The target is single-stranded DNA-binding protein from Pseudomonadota.

Target sequence: MNSNRVTLIGKLLDDPKVRTIELRGGSSDIVSLWLEVRNGERVDRFTVEIYCPAQQEAAKAMRQGVRAEVTGALRHDRWKDKTTSKWIGKVFVAIDPAEGKIKSLGLADNL

Starting minibinder sequence: HSYSEEEIREIVANLIETLEEEEEEEGEEEEGEGSRIVRARLKVGSVTVPFYTRRRNLFRLLRLLGRVLGPPDETIYVEQ

Co-folded model of the target and the binder:
């Protein structure tokens, strides 16, 4: 049995970014968050991507400084750097329709 | 920081090559709407770059562009 599930609670460092594919008959979006998670003195920053339209609407309503709870999976993109011919990898959190969710927790302290 | 049109052309070409290499490694042949070659345009800021790719690769291409460029508000417009 395999498992790939993560839950993060953090603060948006930027307003959500929206990237779009415009097709005849509709569009498909990717919404991205830059999420800061603090644990004591340790600070980590994660890219979160949202693919489901309903969850995208919730994400788009958030702004820089809002706290969010996200549940999703770790995904690993790979591509080859043309200049060096080396594979580059990047891990991010994906919120897919079936198992992921995003929830606004309101503004972090006096932002 | 802005990218030039030439830089964006090279990035797009490189990412399409990455997607094609993954298809070869998976050994999958898929027919249908996803395998259709489409003409598209990438808009990033004031720059517009045309390209061709398989329709099924558009979503992954947009995702990988975000890894390389950072997540600006780019858009892919698919032509007929």
């Amino acid at each position: 049995m395999n498992s790939n599930r993560v839950t993060l609670i953090g603060k948006l460092l930027d307003d959500p970014k929206v990237r779009t594919i415009e097709l005849r008959g509709g569009s498909s979006d990717i919404v991205s968050l830059w999420l800061e998670v603090r644990n004591g003195e340790r600070v980590d920053r994660f890219t979160v991507e949202i693919y489901c339209p309903a969850q995208q609407e919730a994400a788009k309503a958030m702004r820089q400084g809002v706290r969010a709870e996200v549940t999703g999976a770790l995904r690993h993109d790979r591509w080859k750097d043309k200049t060096t011919s080396k594979w580059i990898g990047k891990v991010f959190v994906a919120i897919d329709p079936a198992e992921g969710k995003i929830k606004s927790l309101g503004l972090a302290d006096n932002l | 920081h802005s990218y030039s049109e030439e830089e964006i052309r090279e990035i797009v070409a490189n990412l399409i090559e990455t997607l094609e290499e993954e298809e070869e490694e998976e050994g999958e042949e898929e027919e249908g709407e996803g395998s259709r070659i489409v003409r598209a345009r990438l808009k990033v800021g004031s720059v517009t770059v045309p390209f061709y790719t398989r329709r099924r690769n558009l979503f992954r291409l947009l995702r990988l562009l975000g890894r390389v460029l950072g997540p600006p508000d780019e858009t892919i417009y698919v032509e007929q």

All structures and binding changes here come from a computational model judging predicted interfaces, and none is measured.

The first candidate changes binder N to F at position 14 and E to D at position 17, in the first helix. N14 hydrogen-bonds to the backbone of target K80 and rests against K82, with which binder E17 forms a salt bridge. Predicted binding after these edits deteriorates sharply, and the starting design remains the current lead. No reliable bound arrangement emerges, perhaps because phenylalanine cannot make the side-chain hydrogen bond and aspartate has less reach.

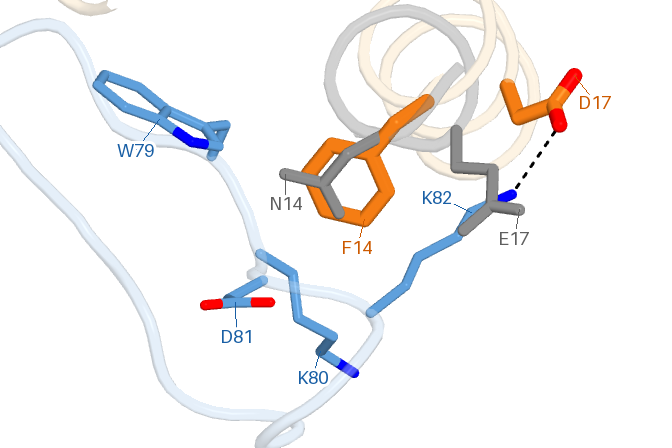
N to F at position 14 and E to D at position 17 near target K80 and K82, with old side chains gray, new ones orange and target residues blue. Dashes in these pictures mark polar contacts in a single prediction; the text counts only contacts that most of the models share.

In the binder's second helix, the next candidate changes F to G at position 59 and R to Y at position 63. F59 lies against target I21, I30 and Y51, while R63 pairs with target D77. Modelled binding goes down steeply. The binder cannot be placed with confidence, plausibly because a nonpolar contact and a charge pair disappear together.

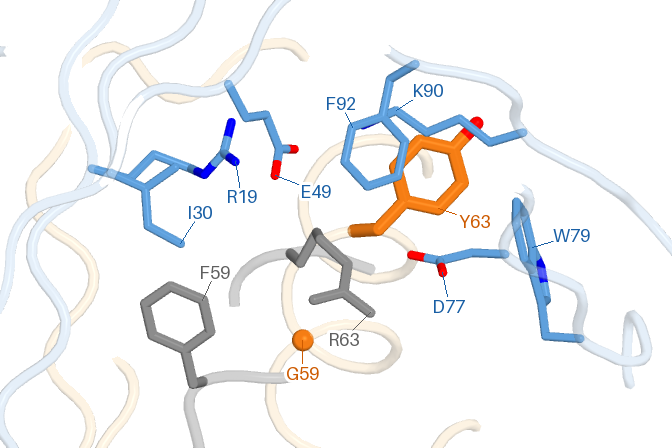
F to G at position 59 and R to Y at position 63, with target I30, D77 and F92.

Another candidate changes G to D at position 66, which grazes target R19, and T to Y at position 75, a strand residue resting on target T20. Its predicted binding falls far short of the current lead's. Its contacts are uncertain, though either larger side chain might crowd the interface.

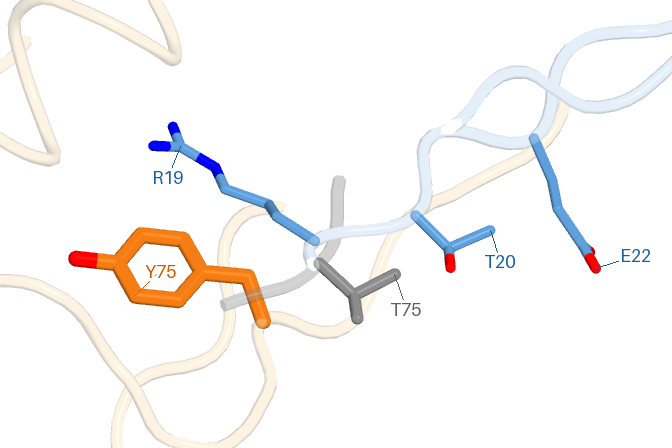
T to Y at position 75, beside target R19, T20 and E22.

T to W at position 18 is next combined with R to Y at position 63. Binder T18 touches target W79 and W87 and hydrogen-bonds to the K80 backbone, and binder R63 is the partner of target D77. With this pair, binding drops heavily, per the model. No dependable complex results, and both aromatic replacements may sacrifice useful polar contacts.

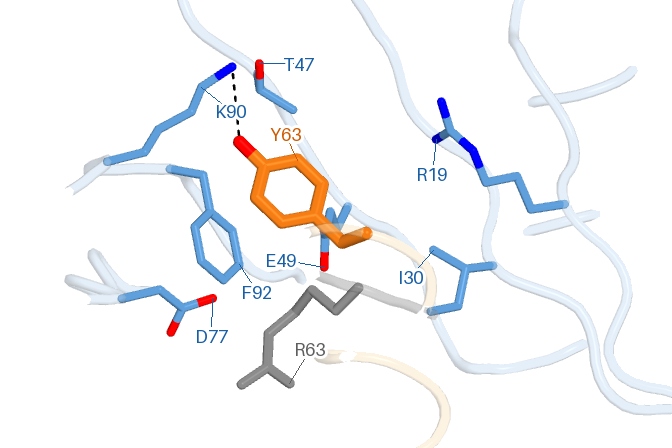
R to Y at position 63, among target E49, D77 and F92.

The binder's third strand receives D to M at position 73 and V to N at position 78. D73 hydrogen-bonds to the backbone of target V18, while V78 pairs with the backbone of target E22 and touches L23. These edits are predicted to reduce affinity greatly relative to the current lead. The placement is unresolved, but polar asparagine may be a poor neighbour for leucine.

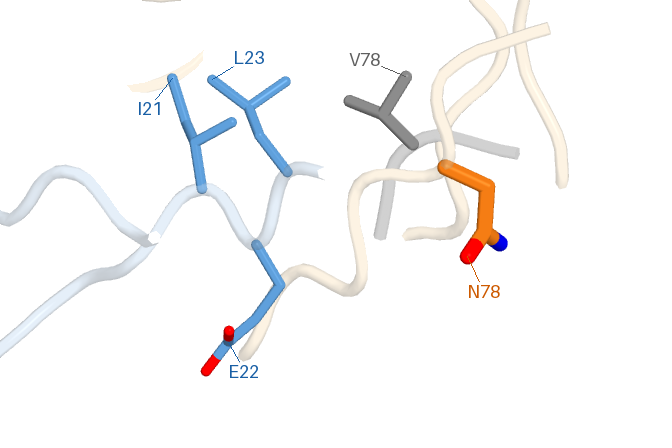
V to N at position 78, laid onto the earlier design's pose beside target I21, E22 and L23.

The following candidate changes L to K at position 65 and I to R at position 76. Binder L65 only brushes target R19, whereas I76 covers target I21 and makes backbone hydrogen bonds with T20 and E22. This variant is likely to bind far less avidly than the current lead. It finds no convincing pose, possibly because of the cost of burying charges where nonpolar side chains sat.

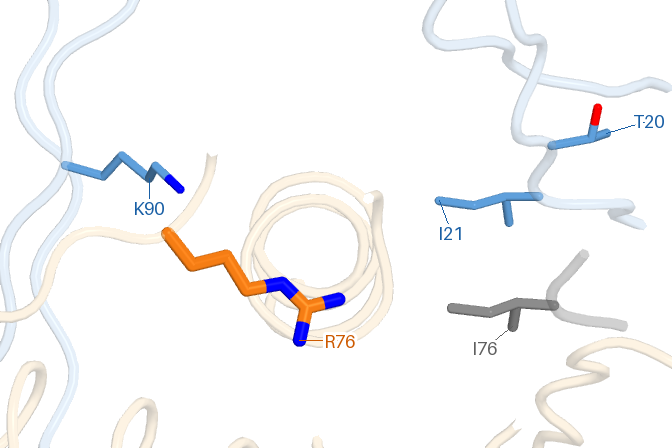
I to R at position 76, laid onto the earlier design's pose with target T20, I21 and K90.

T to V at position 18 and F to Y at position 59 alter the binder residues lying against target W79 and W87, and against target I21, I30 and Y51, respectively. Computed binding deteriorates severely, leaving no trustworthy geometry. Hydroxyl groups may matter here: valine removes one that can hydrogen-bond, and tyrosine adds one at a largely nonpolar patch.

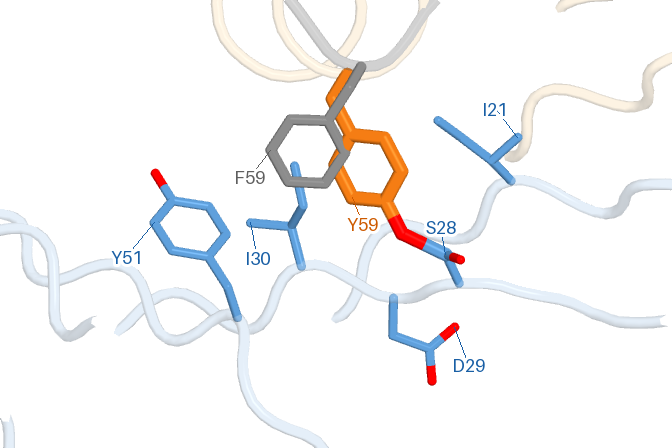
F to Y at position 59, near target I21, I30 and Y51.

Next come R to W at position 63, the partner of target D77, and T to L at position 75, the neighbour of target T20. Predicted binding goes down a long way, and the new contacts cannot be assigned. As with tyrosine at position 63, losing the positive charge is a plausible cause, although neither aromatic is tested alone.

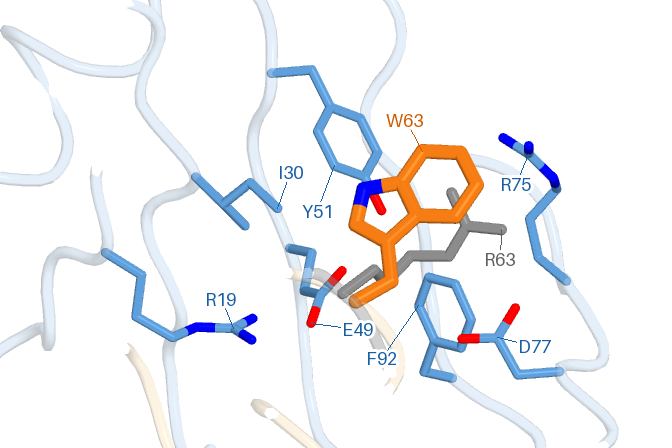
R to W at position 63, laid onto the earlier design's pose among target E49, R75, D77 and F92.

A further candidate changes F to S at position 59 and L to H at position 62. Both original residues touch target I21 and I30, and binder L62 also meets target R19 and T20. In the model, this variant underperforms the current lead. Binder H62 keeps those neighbours and hydrogen-bonds to the target R19 backbone, but S59 makes no lasting contact. The binder shifts and its E74 loses backbone pairing with target T20, suggesting that the nonpolar pair helps hold the strand in place.

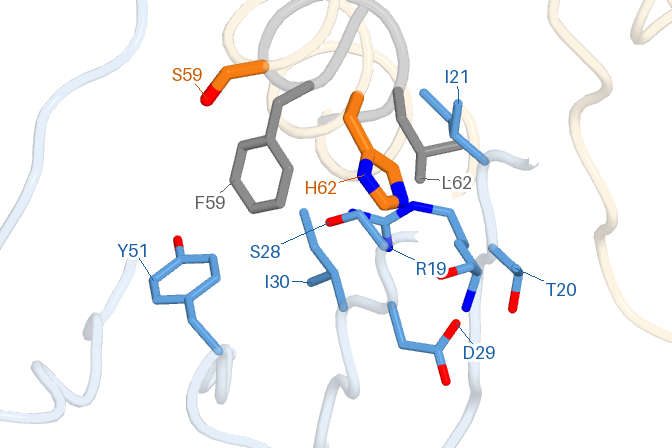
F to S at position 59 and L to H at position 62, with target R19, I21, I30 and Y51.

E to D at position 21, which skims target K80 and W87, accompanies L to F at position 62, over target I21 and I30. Binding drops markedly, according to the model. No clear pose is available to explain this, though a rigid ring may fit poorly in the leucine's space.

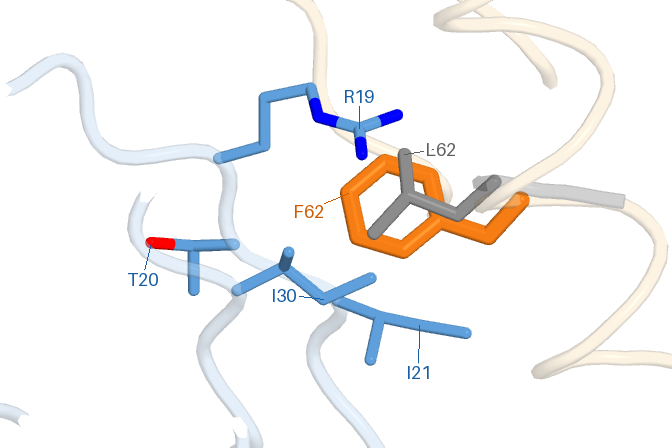
L to F at position 62, beside target R19, T20, I21 and I30.

The next edits are L to K at position 15, against target W79, and L to G at position 62, against target I21 and I30. Together they are predicted to reduce affinity drastically. The binder has no well-defined position, as might follow from removing leucines at separate nonpolar patches.

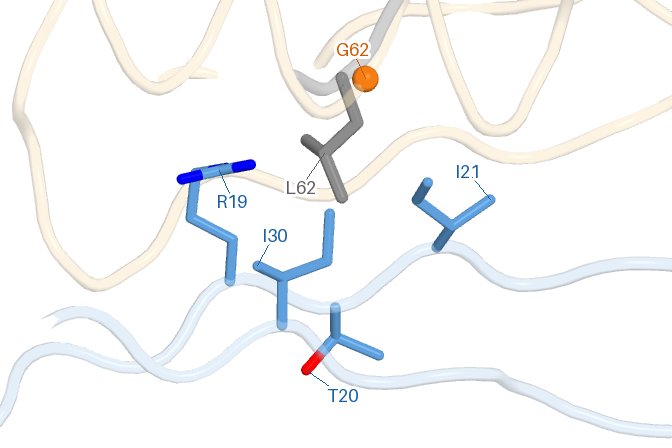
L to G at position 62, with target R19, T20, I21 and I30.

E to D at position 21 returns, now with L to V at position 62, again altering a marginal contact near target K80 and the packing on target I21 and I30. This candidate is likely to bind much less avidly than the current lead, and its arrangement is uncertain. Valine may be too short or less suited to a helix, but the recurring aspartate could also be responsible.

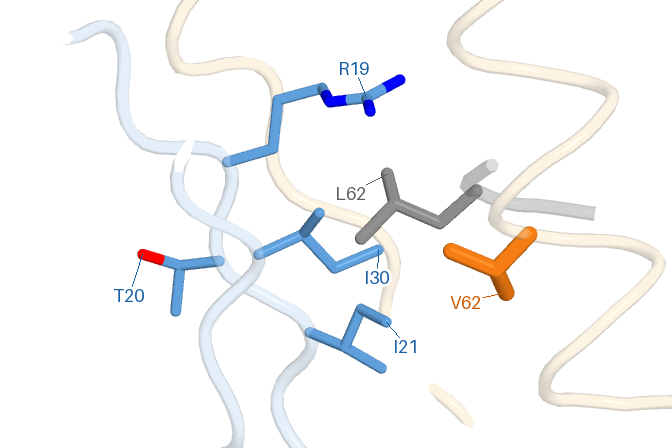
L to V at position 62, near target R19, T20, I21 and I30.

Another candidate changes L to F at position 15 and E to V at position 74. Binder L15 touches target W79, while E74 lies along target R19 and pairs with the T20 backbone. Predicted binding deteriorates. F15 still meets target W79 and V74 still meets target R19, but the backbone pairing disappears, as does the contact of binder R63 with target F92. Those losses may account for the decline.

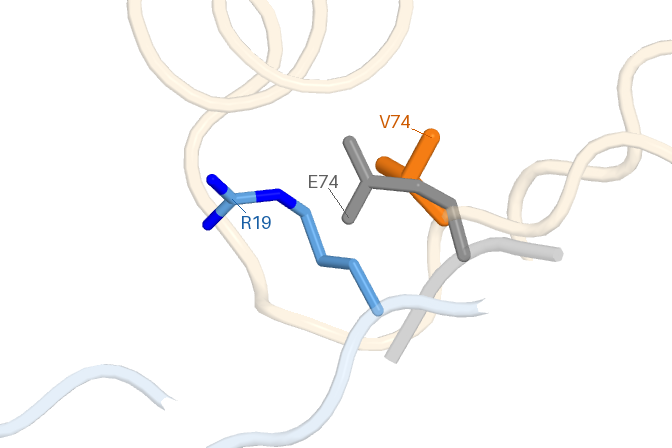
E to V at position 74, beside target R19.

In the loop before the binder's third strand, the edits are G to N at position 70 and P to A at position 71. G70 has no persistent contact, and P71 rests on target K17. Computed binding goes up, and this candidate becomes the current lead, carrying both edits forward. The N70 side chain and the A71 backbone each hydrogen-bond to target K17, so the loop probably suits the lysine better by offering acceptors to its amino group.

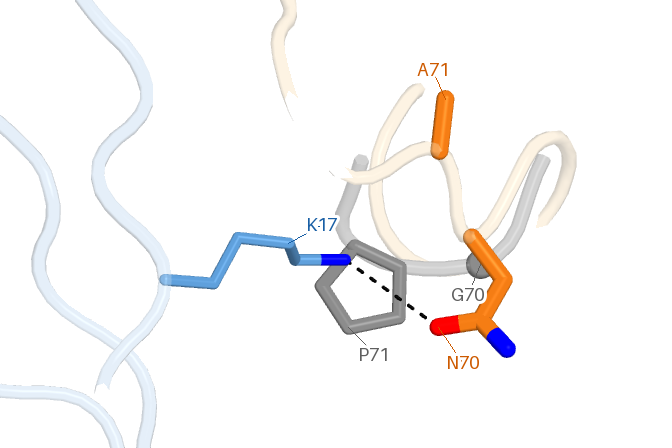
G to N at position 70 and P to A at position 71 near target K17, with the old binder laid onto the new pose.

On this background come T to W at position 18 and R to D at position 67. Binder T18 touches target W79, W87 and the K80 backbone. Binder R67, in the second helix, forms salt bridges with target E49 and D77 and lies against W79, K90 and F92. The variant's modelled binding underperforms the current lead's. W18 keeps the aromatic neighbours without the hydrogen bond. D67 pairs with target K90 but sits near the acidic E49 and D77, where repulsion may outweigh that gain.

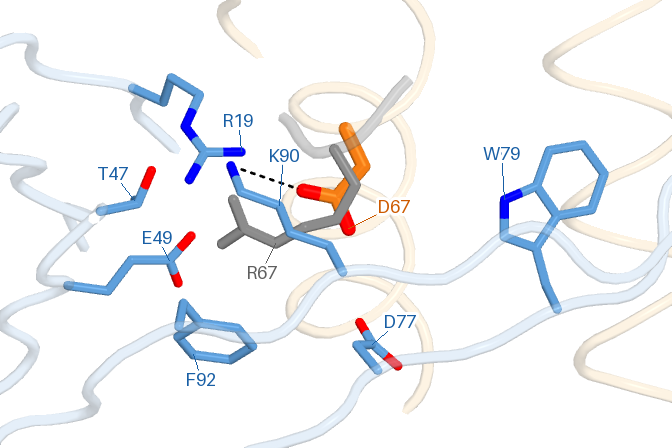
R to D at position 67, among target E49, D77, W79 and K90.

The next candidate changes R to W at position 67 and E to I at position 74. Binder R67 pairs with target E49 and D77 but lies near the like-charged R19, with which binder E74 now forms a salt bridge. Binding rises greatly, per the model, and both edits pass into the current lead.

Binder W67 hydrogen-bonds to target E49 and lies against D77, W79, K90 and F92. Binder I74 still touches target R19, and its backbone pairs with V18 as well as T20. Elsewhere, binder R60 gains a salt bridge to target D77, and binder E21 to target K82. The indole plausibly suits this mixed patch by offering a broad surface and a donor without a charge, while isoleucine favors a strand conformation. Neither edit can be credited alone.

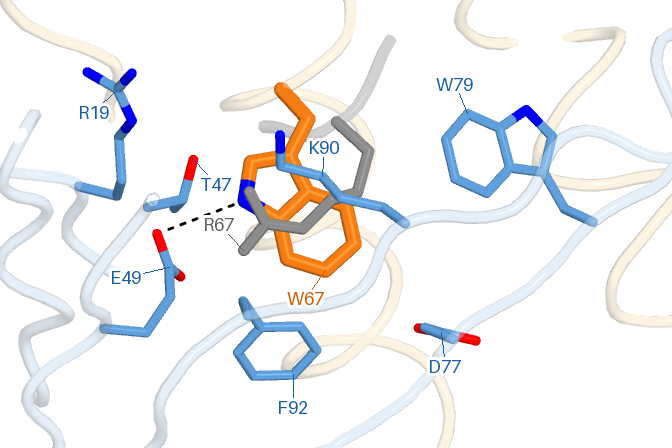
R to W at position 67, with target R19, E49, D77, W79, K90 and F92.

Back in the first helix, N to G at position 14 and E to M at position 17 replace residues that touch target K82, the latter through a salt bridge. The edits are predicted to roughly preserve affinity, and the current lead is retained. G14 scarcely reaches the lysine, while M17 lies along it. Binder E21, now also paired with that lysine, may make the charge at position 17 dispensable.

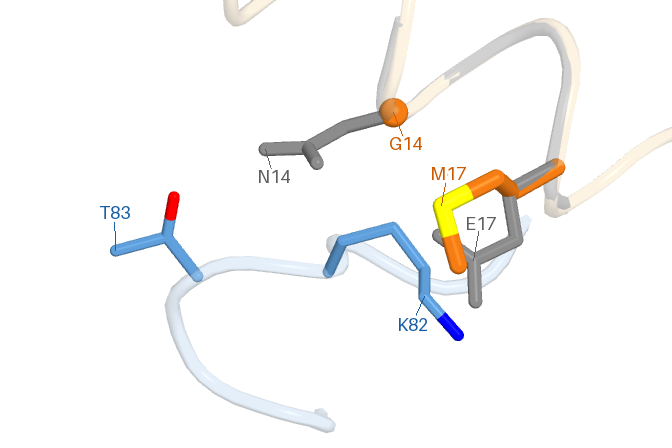
N to G at position 14 and E to M at position 17, beside target K82 and T83.

N to R at position 70 is then paired with V to F at position 78. In the current lead, N70 only grazes target K17 and R19, while V78 meets target L23 and the E22 backbone. This candidate is likely to bind far less avidly. R70 finds no stable partner, F78 keeps the valine's contacts, and binder P72 loses its backbone pairing with target V18 as the first helix's contacts rearrange. A positive charge near the target's basic residues may unsettle the loop, though the contacts do not fully explain so large a decline.

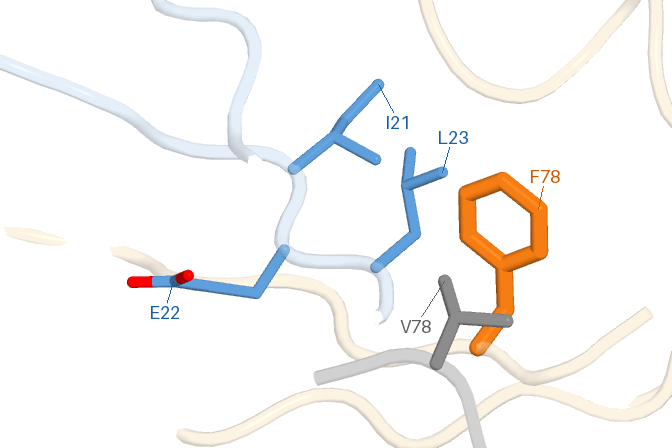
V to F at position 78, near target I21, E22 and L23.

Another candidate changes R to E at position 60 and A to Y at position 71. Binder R60 pairs with target D77 and hydrogen-bonds to the R78 backbone, while the binder's A71 backbone bonds to target R19. Predicted binding deteriorates greatly, and the edits are not kept. E60 has no sustained contact, and Y71 presses against target R19, S32, T47 and K90. Hydrogen bonds from binder G66 to target R19 and from binder W67 to target E49 are lost. Charge reversal and crowding by the ring could both contribute.

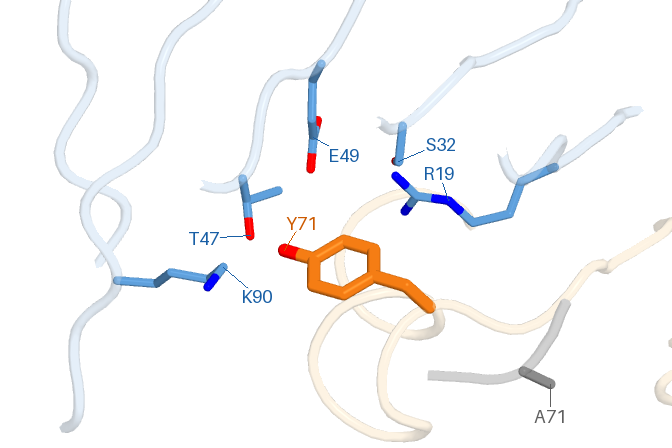
A to Y at position 71 among target R19, S32, T47 and K90, with the old binder laid onto the new pose.

The best design overall carries R to W at position 67, G to N at position 70, P to A at position 71 and E to I at position 74. Its interface is confidently modelled, and it is predicted to bind far better than the starting design.

Final sequence: HSYSEEEIREIVANLIETLEEEEEEEGEEEEGEGSRIVRARLKVGSVTVPFYTRRRNLFRLLRLLGWVLNAPDITIYVEQ

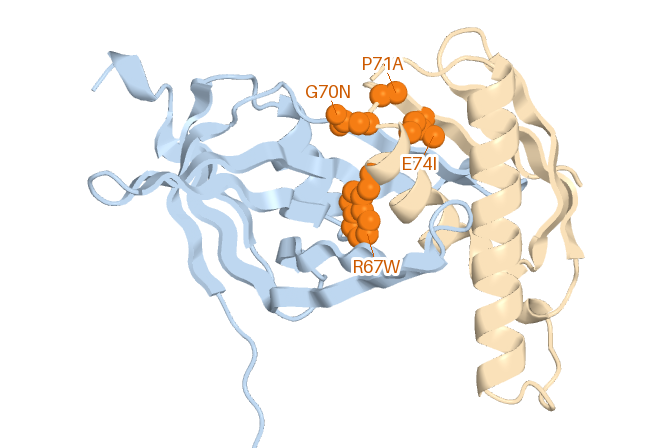
The whole final complex, with the target pale blue, the binder pale orange and the side chains that differ from the start as orange spheres.

The predictions favor a binder that pairs its backbone with the target strand from V18 to E22, using positions 72, 74, 76 and 78. Branched nonpolar side chains suit this edge, with binder I74, I76 and V78 against target R19, I21 and L23. Beside it, they favor binder F59 and L62 over the nonpolar patch around target I30, arginines at positions 60 and 63 for target D77, and tryptophan at position 67 among target E49, W79, K90 and F92. The loop fares best with asparagine and alanine at positions 70 and 71. In the first helix, the preferred T18 offers a small polar side chain to target W79 and K80, while positions 14 and 17 appear more tolerant once binder E21 pairs with target K82.

Since the edits come in pairs, each single-position preference is an inference. With that caution, the predictions argue against acids at positions 60 and 67, aromatics at 63, replacements for F59 or L62, positive charges at nonpolar positions such as 76, and added bulk at 70, 71 or 75.